Client: The target is the YdhG-like domain-containing protein from Enterococcus.

Target sequence: MAKKTPPIDTQAYIDQAAPEAQALLSQLAVLLRKMQPTEEKIKWGQPFFFYKERRASIAAYKEHVSVSFSEDLTPEETNQAKNLGYATGQKRVNIRFDQSIPDELLEEMIKKK

Starting antibody Fv, each chain numbered sequentially: VH: QVQLVQSGSEVKKPGASVTVSCKASGYISDDSAVHWVRQAPGQGLEWIGWIYPYIGTTNYGQKFEDRVSMTRETSISTAYMELRSLRSDDTAVYYCLTEELVGNPQEFYWGQGTLVTVSS VL: DIQMTQSPSTLSASVGDRVTITCRASQTISGDLAWYQQKPGKAPNILIYKASTLYNGVPARFSGGGSGTEFTLTISGLQPDDFATYYCQQDYGERWTFGQGTKVEIK

The two are predicted to dock like this:
């Protein structure tokens, strides 16, 4: 079972993802790079962006993409995401393939911490 | 102050399978990887693979890809490594260890090791 | 896979000596190199990560250097407790590899 070699970088990860996810992943990568990470690399099969003692990662799933953070969302952050129409999970905001990325919400989460 | 406690030693015959467990006794984020490394008697360290318990993603060394499976049971903070179709040269001490990416310094916690002996 | 080659394989030294172990990678690994110490019958202990960063609690006589493809572990003022086998390990790629090990014997 040649499951697949882990991608060598973020672009390789995006290229291996389902076509429906690729635009969102690319937009997320642009946003996270704008936030000036100290390091960007593939860890555990997915792109990670490090900001000193914090990190974010992106991943594609069957019906959405996710942005994950170092800590769980606060109740306030969860409500904020829900009011904007985004599902959440443990440490993550989920973006369906038919949604745009929530730039300001994600930027605020990166900066807050 | 995390401790990884591995299951006890095993004696197996060629062709059998073995499963080694690795349980965390303190808090470990499910957002950290578990690696498995083995060491044959008198030999160096050999990486087998990792599992990322948060979503269950795995990556195995090429030598092991067809024979190893790594799984986890998140509710009891336990990772498992199964090695199938055992041969005598699989005799080794098998270690689990955790890798965290956040914090300074990085945290690496090693299990105590599990001796697996494969003999006819 | 990235091959890691250590030298020497065995090294004999006296207490108080300065010893250096080298590790070469088959391709650049930037600074993504760790050093481990292993004593007989025990799991390895990390000494150095990111080529030169001393792990918490490791004595200051240990130091790491290098980048790219050539790396060193130096022990300044060798102690009896430093009798052990030392391994380098790269974590640049998703597949880790270890050097073959260097056994340090104290005379």

Every structure here, and every gain, loss or lack of change, is computed rather than measured.

The first variant combines VH Val34Thr and Tyr54Ala. What happens?

Consultant: VH Val34 has no steady target contact, while Tyr54 rests against target Arg92. Predicted binding is stronger, and this becomes the parent sequence. Thr34 still makes no steady contact, but the Ala54 backbone hydrogen-bonds to target Tyr61. A smaller side chain may let CDR-H2 settle closer, though neither mutation can take sole credit.

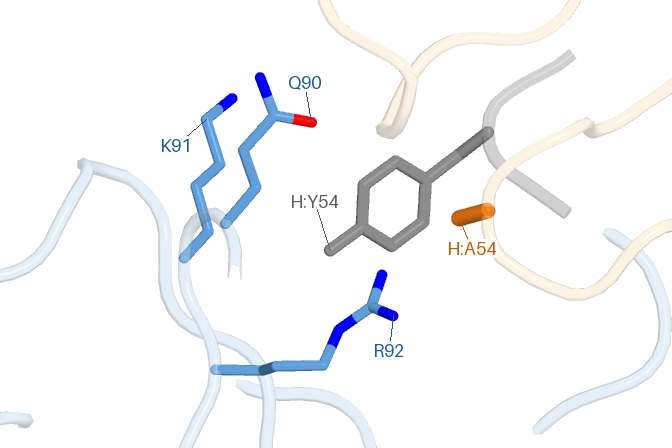
VH Tyr54Ala, with the old side chain gray, the new one orange, and target Gln90, Lys91 and Arg92 blue. The close-ups each come from a single predicted structure, whose polar contacts are dashed; the text follows the consensus of the predictions, so the two can differ.

Client: What about VH Tyr27Ile with Val102Ala?

Consultant: VH Tyr27 hydrogen-bonds to target Gln90, and Val102 grazes target Glu53, Arg55 and Ser70. The pair is predicted to be tolerated, without a gain, so the parent stays. Ile27 loses the bond and Ala102 brushes only Glu53, suggesting that the lost contacts contribute little in this parent.

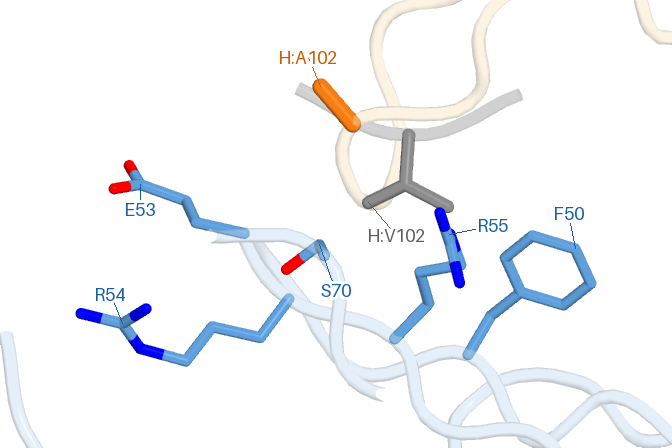
VH Val102Ala near target Glu53, Arg55 and Ser70.

Client: And VH Ser32Arg with Thr57Leu?

Consultant: Both original residues lightly touch target Trp44. The variant is computed to be unfavorable and is dropped. Arg32 still only skims Trp44, while Leu57 lies against target Gly45. The extra bulk may fit poorly around this target loop, but the contacts give no clear cause.

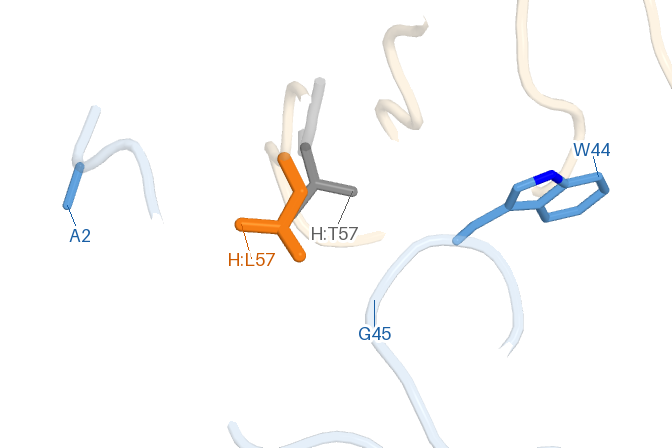
VH Thr57Leu with target Ala2, Trp44 and Gly45.

Client: How do VH Asp30Leu and VL Lys50Asp fare?

Consultant: VH Asp30 grazes target Gln90. VL Lys50 forms a salt bridge with target Glu39, close to the like charge of target Lys41. Predicted binding is weaker, so the parent stands. Leu30 sits against Gln90 and VH Leu101 reaches target Arg55, but Asp50 has no steady contact. Losing the bridge may outweigh the added packing.

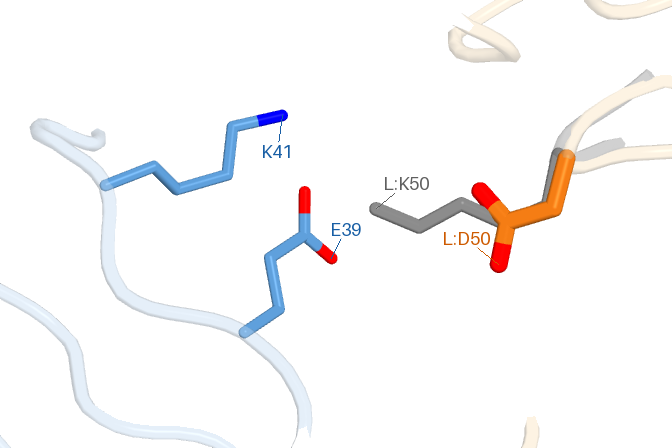
VL Lys50Asp with target Glu39 and Lys41.

Client: What does VH Leu101Gly do?

Consultant: This CDR-H3 leucine nestles among target Lys43, Trp44, Phe48 and Phe50. The mutation is predicted to be damaging and is not kept. Glycine holds none of those contacts, although VH Val102 now meets Lys43 and Trp44. This largely aromatic patch probably needs a hydrophobic side chain to cover it.

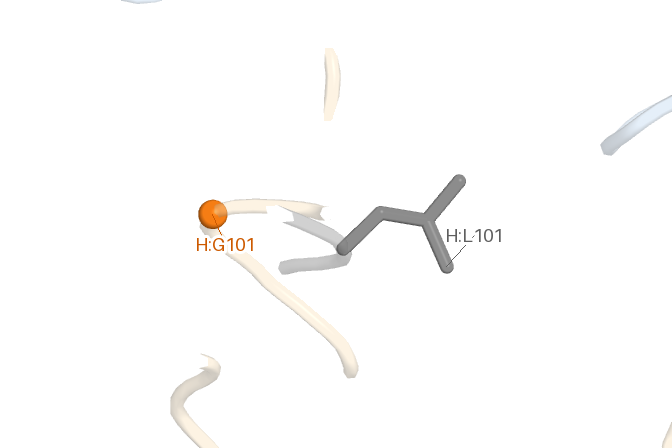
VH Leu101Gly, with the old binder overlaid on the new pose.

Client: What about VH Gly103Asn with VL Lys50Arg?

Consultant: VH Gly103 just reaches target Glu53, and VL Lys50 pairs with target Glu39. The combination is computed to be unfavorable, leaving the parent unchanged. Arg50 keeps the salt bridge, while Asn103 contacts target Glu53 and Arg54 and hydrogen-bonds to target Ser70 and Glu71. These added contacts do not explain the loss; perhaps the loop benefits from glycine's flexibility.

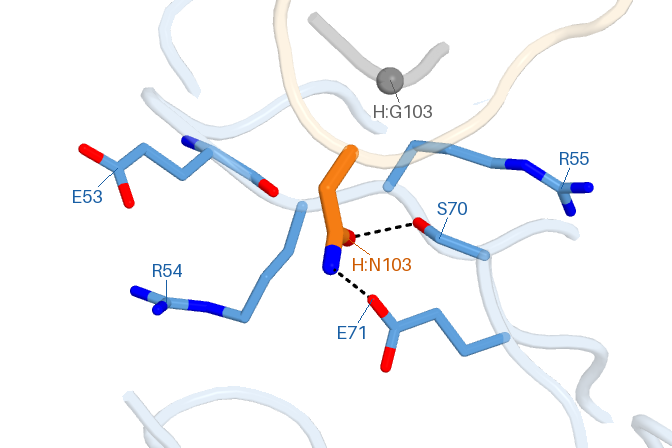
VH Gly103Asn among target Glu53, Arg54, Ser70 and Glu71.

Client: And VH Ser29Gly?

Consultant: The serine brushes target Gln90 and Lys91. Predicted binding is about the same, so the parent keeps it. Gly29 grazes only Gln90, and VH Asp31 gains a salt bridge to Lys91. The serine hydroxyl appears dispensable here.

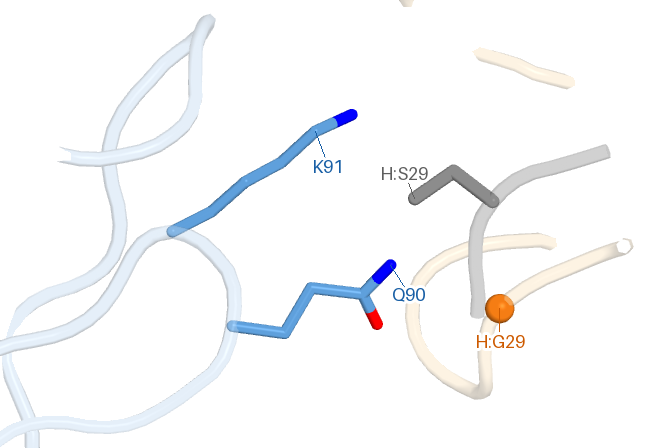
VH Ser29Gly beside target Gln90 and Lys91.

Client: How does VH Ala54Leu compare?

Consultant: Ala54 bonds through its backbone to target Tyr61. With leucine, predicted binding is weaker, and alanine stays. The hydrogen bond gives way to faint contacts with target Tyr61 and Arg92. Tyrosine also lacked this bond, which suggests that a small residue lets the backbone approach.

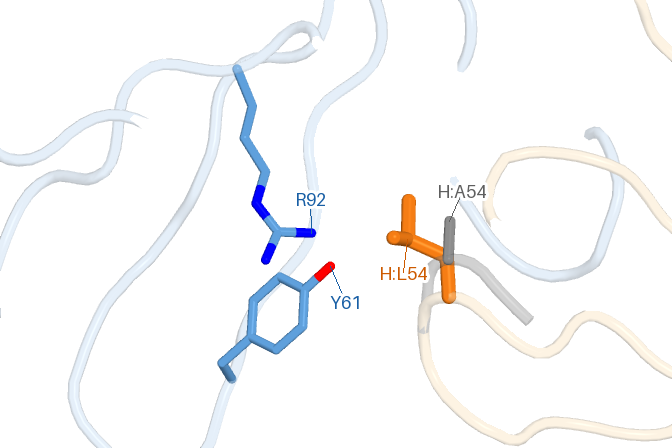
VH Ala54Leu with target Tyr61 and Arg92.

Client: What happens with VH Tyr52His?

Consultant: The tyrosine lies against target Trp44 and Gln46. Histidine is predicted to be damaging and is not adopted. The modelled complex is too uncertain to read new contacts from, so poorer packing by the smaller ring is only a guess.

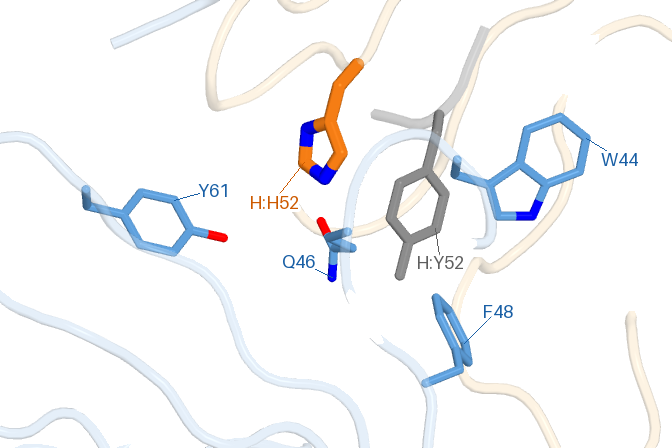
VH Tyr52His with target Trp44, Gln46, Phe48 and Tyr61.

Client: And VH Ile28Thr?

Consultant: Ile28 makes no lasting contact with the target. Threonine is predicted to be advantageous and joins the parent sequence. Its backbone hydrogen-bonds to target Gln90, and VH Asp30 gains a salt bridge to target Arg92. The benefit may be indirect, with the more polar residue helping to position CDR-H1.

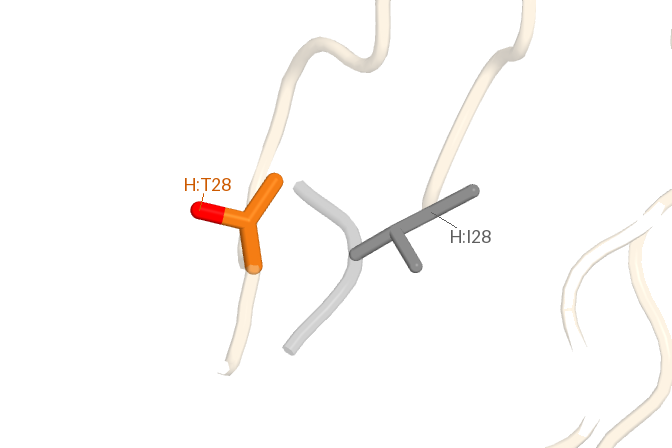
Close-up of VH Ile28Thr.

Client: What does VH Ile55Lys do?

Consultant: Ile55 leans on target Tyr61. Predicted binding is much stronger, making this the new parent. Lys55 keeps that packing and hydrogen-bonds to the backbone of target Ala60. Its long carbon chain probably stands in for isoleucine while its amine reaches a carbonyl. Hydrogen bonds also appear from VH Tyr52 to target Gln46, and from the backbones of VH Val102 and VL Asp91 to target Ser70 and Lys41, respectively.

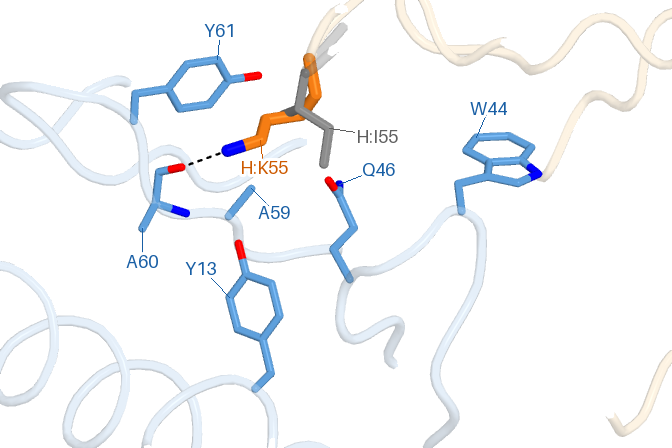
VH Ile55Lys with target Gln46, Ala60 and Tyr61.

Client: How about VH Ser29Leu with Thr58Ser?

Consultant: VH Ser29 skims target Gln90 and Lys91, and Thr58 has no steady contact in this parent. The pair is computed to be highly unfavorable and is discarded. Neither new residue engages the target. Despite some new packing elsewhere, VH Asp30 loses its bonds to target Gln90 and Arg92, and VH Ala54 its bond to target Tyr61. Leucine may distort CDR-H1, though its effect is not isolated.

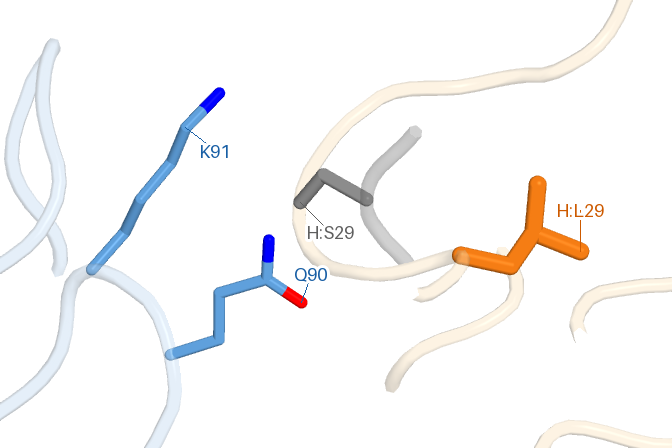
VH Ser29Leu beside target Gln90 and Lys91.

Client: And VH Ser29Val with Asp31Ser?

Consultant: VH Ser29 has those same light contacts. Asp31 forms a salt bridge with target Arg55, hydrogen-bonds to target Ser68 and rests on target Lys91. Predicted binding is much weaker, so the parent stands. Val29 makes no steady contact. Ser31 keeps the Lys91 packing and has a backbone hydrogen bond to Arg55, but the bridge and Ser68 bond vanish, as do VH Asp30's bonds. Lost charge beside this basic patch and a hydrophobic residue at 29 could both contribute.

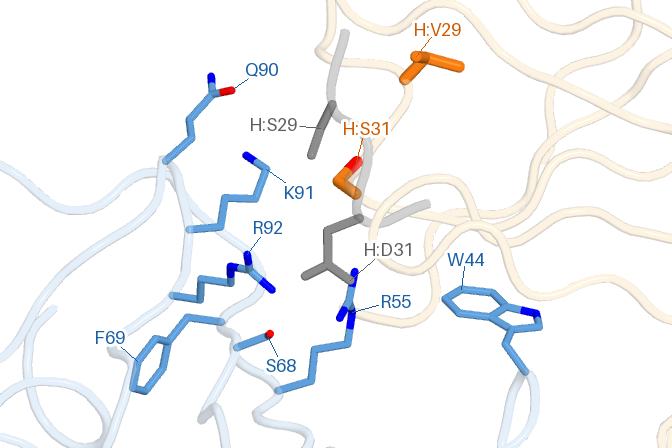
VH Asp31Ser and Ser29Val with target Arg55, Ser68, Gln90, Lys91 and Arg92.

Client: What about VH Leu101Ile with VL Glu94Asp?

Consultant: VH Leu101 covers target Lys43, Trp44, Phe48 and Phe50, with its backbone bonded to target Arg55. VL Glu94 touches target Pro6. The variant is computed to be favorable and becomes the parent. Ile101 retains leucine's contacts and also packs against Arg55. Asp94 now lies against target Lys43 and Trp44, hydrogen-bonding to the target backbone at Trp44 and Gly45. Both preserve the chemistry while plausibly refining the fit, and their contributions cannot be separated.

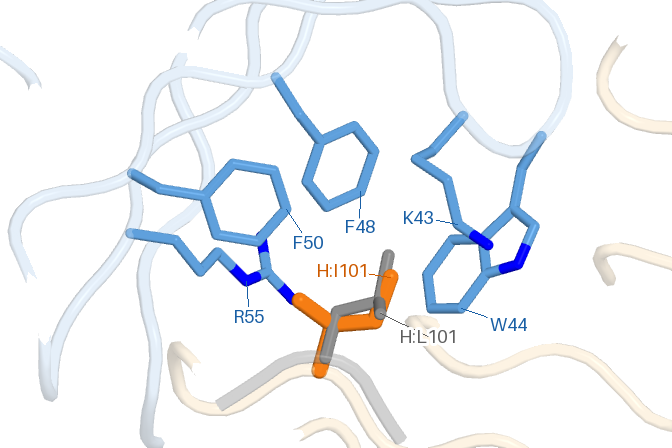
VH Leu101Ile among target Lys43, Trp44, Phe48, Phe50 and Arg55.

Client: How does VH Tyr52His fare in this parent?

Consultant: Tyr52 now hydrogen-bonds to target Gln46, besides packing against it and target Trp44. Predicted binding is again weaker, and tyrosine stays. His52 keeps only the Trp44 contact, and VH Ala54 loses its bond to target Tyr61. Histidine seems too short to span both partners.

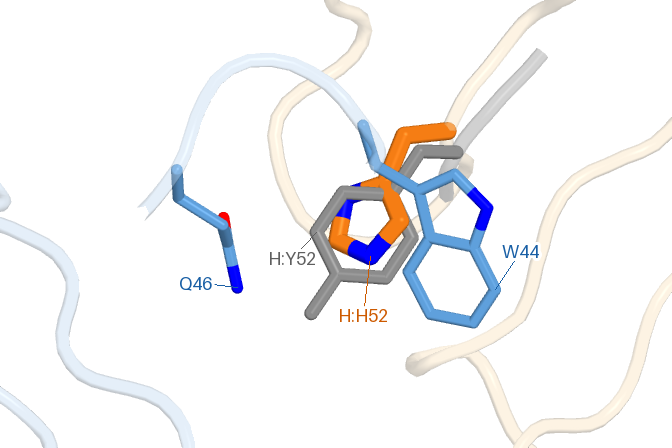
VH Tyr52His beside target Trp44 and Gln46.

Client: What happens with VH Ser32Arg and Glu99Gln?

Consultant: VH Ser32 grazes target Trp44. Glu99 forms a salt bridge with target Lys43, and both hydrogen-bonds to and packs against Trp44. The pair is predicted to be severely damaging and is dropped. Arg32 has no steady contact, Gln99 retains only the packing, and the binder shifts, losing CDR-H1 bonds to target Asp72 and Gln90. Neutralizing Glu99 is a plausible cause, but Arg32 also appeared in an earlier unfavorable pair.

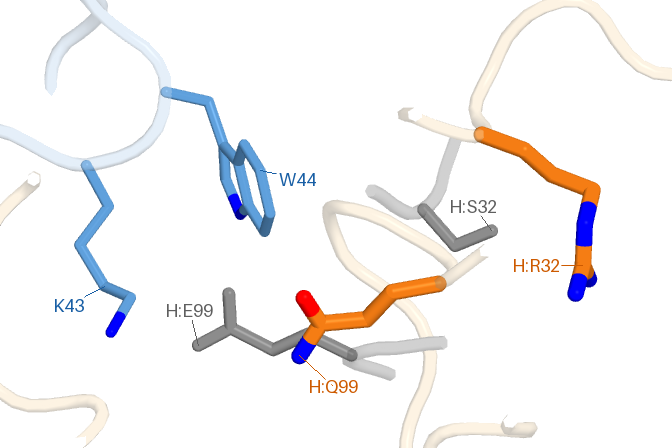
VH Glu99Gln and Ser32Arg with target Lys43 and Trp44.

Client: And VH Tyr27Asp with Asp31Glu?

Consultant: VH Tyr27 now rests on and hydrogen-bonds to target Asp72, while Asp31 engages target Arg55, Ser68 and Lys91. Predicted binding is much weaker, and neither mutation is kept. Asp27 merely brushes target Gln90. Glu31 still meets Ser68 and Lys91 but bridges to target Arg92 instead of Arg55, and VH Glu100 loses its bridge to Lys91. The longer acid may upset this network, and Asp72 may repel an acid at 27.

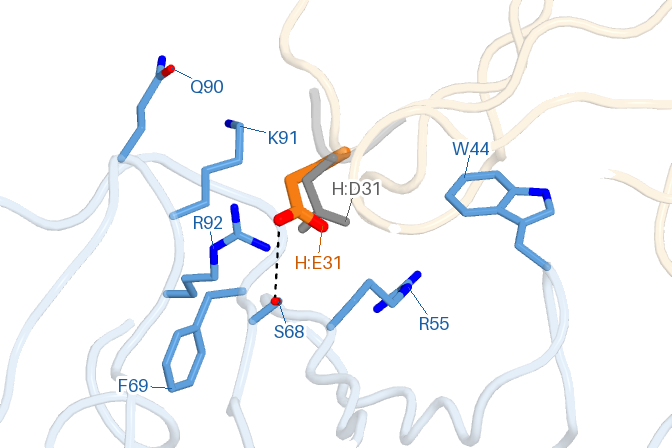
VH Asp31Glu with target Arg55, Ser68, Lys91 and Arg92.

Client: Which design comes out best overall?

Consultant: It carries VH Ile28Thr, Val34Thr, Tyr54Ala, Ile55Lys and Leu101Ile, plus VL Glu94Asp. Its predicted binding is much stronger than the starting design's, and its interface is modelled with confidence.

Final sequence: VH: QVQLVQSGSEVKKPGASVTVSCKASGYTSDDSATHWVRQAPGQGLEWIGWIYPAKGTTNYGQKFEDRVSMTRETSISTAYMELRSLRSDDTAVYYCLTEEIVGNPQEFYWGQGTLVTVSS VL: DIQMTQSPSTLSASVGDRVTITCRASQTISGDLAWYQQKPGKAPNILIYKASTLYNGVPARFSGGGSGTEFTLTISGLQPDDFATYYCQQDYGDRWTFGQGTKVEIK

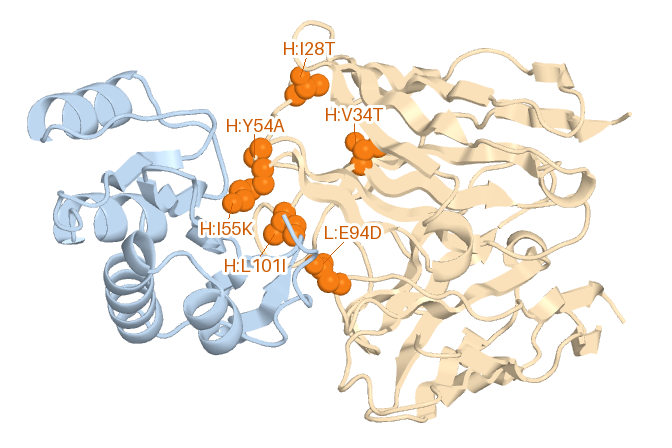
The final complex, with the target pale blue, the binder pale orange and side chains that differ from the start as orange spheres.

Client: What does this target want from a binder?

Consultant: The predictions favor surrounding target Trp44 and its neighbors with a hydrophobic isoleucine or leucine at VH 101 and a tyrosine at VH 52, alongside VH Ala33 and Trp50. Near target Ala60 and Tyr61, they favor a small residue at VH 54 and lysine at VH 55.

They also favor well-placed acids: VH Glu99 and VL Asp91 against target Lys43, VL Asp94 by the target Trp44 backbone, and VH Asp30, Asp31 and Glu100 against target Arg92, Arg55 and Lys91, respectively. Threonine at VH 28 appears to support that arrangement, and VL Lys50 pairs with target Glu39.

Single mutations argue against glycine at VH 101, histidine at VH 52 and leucine at VH 54. Paired mutations warn, less certainly, against larger hydrophobic residues at VH 29, arginine at VH 32, and replacing VH Asp31, VH Glu99 or VL Lys50. Extra contacts alone do not ensure stronger predicted binding.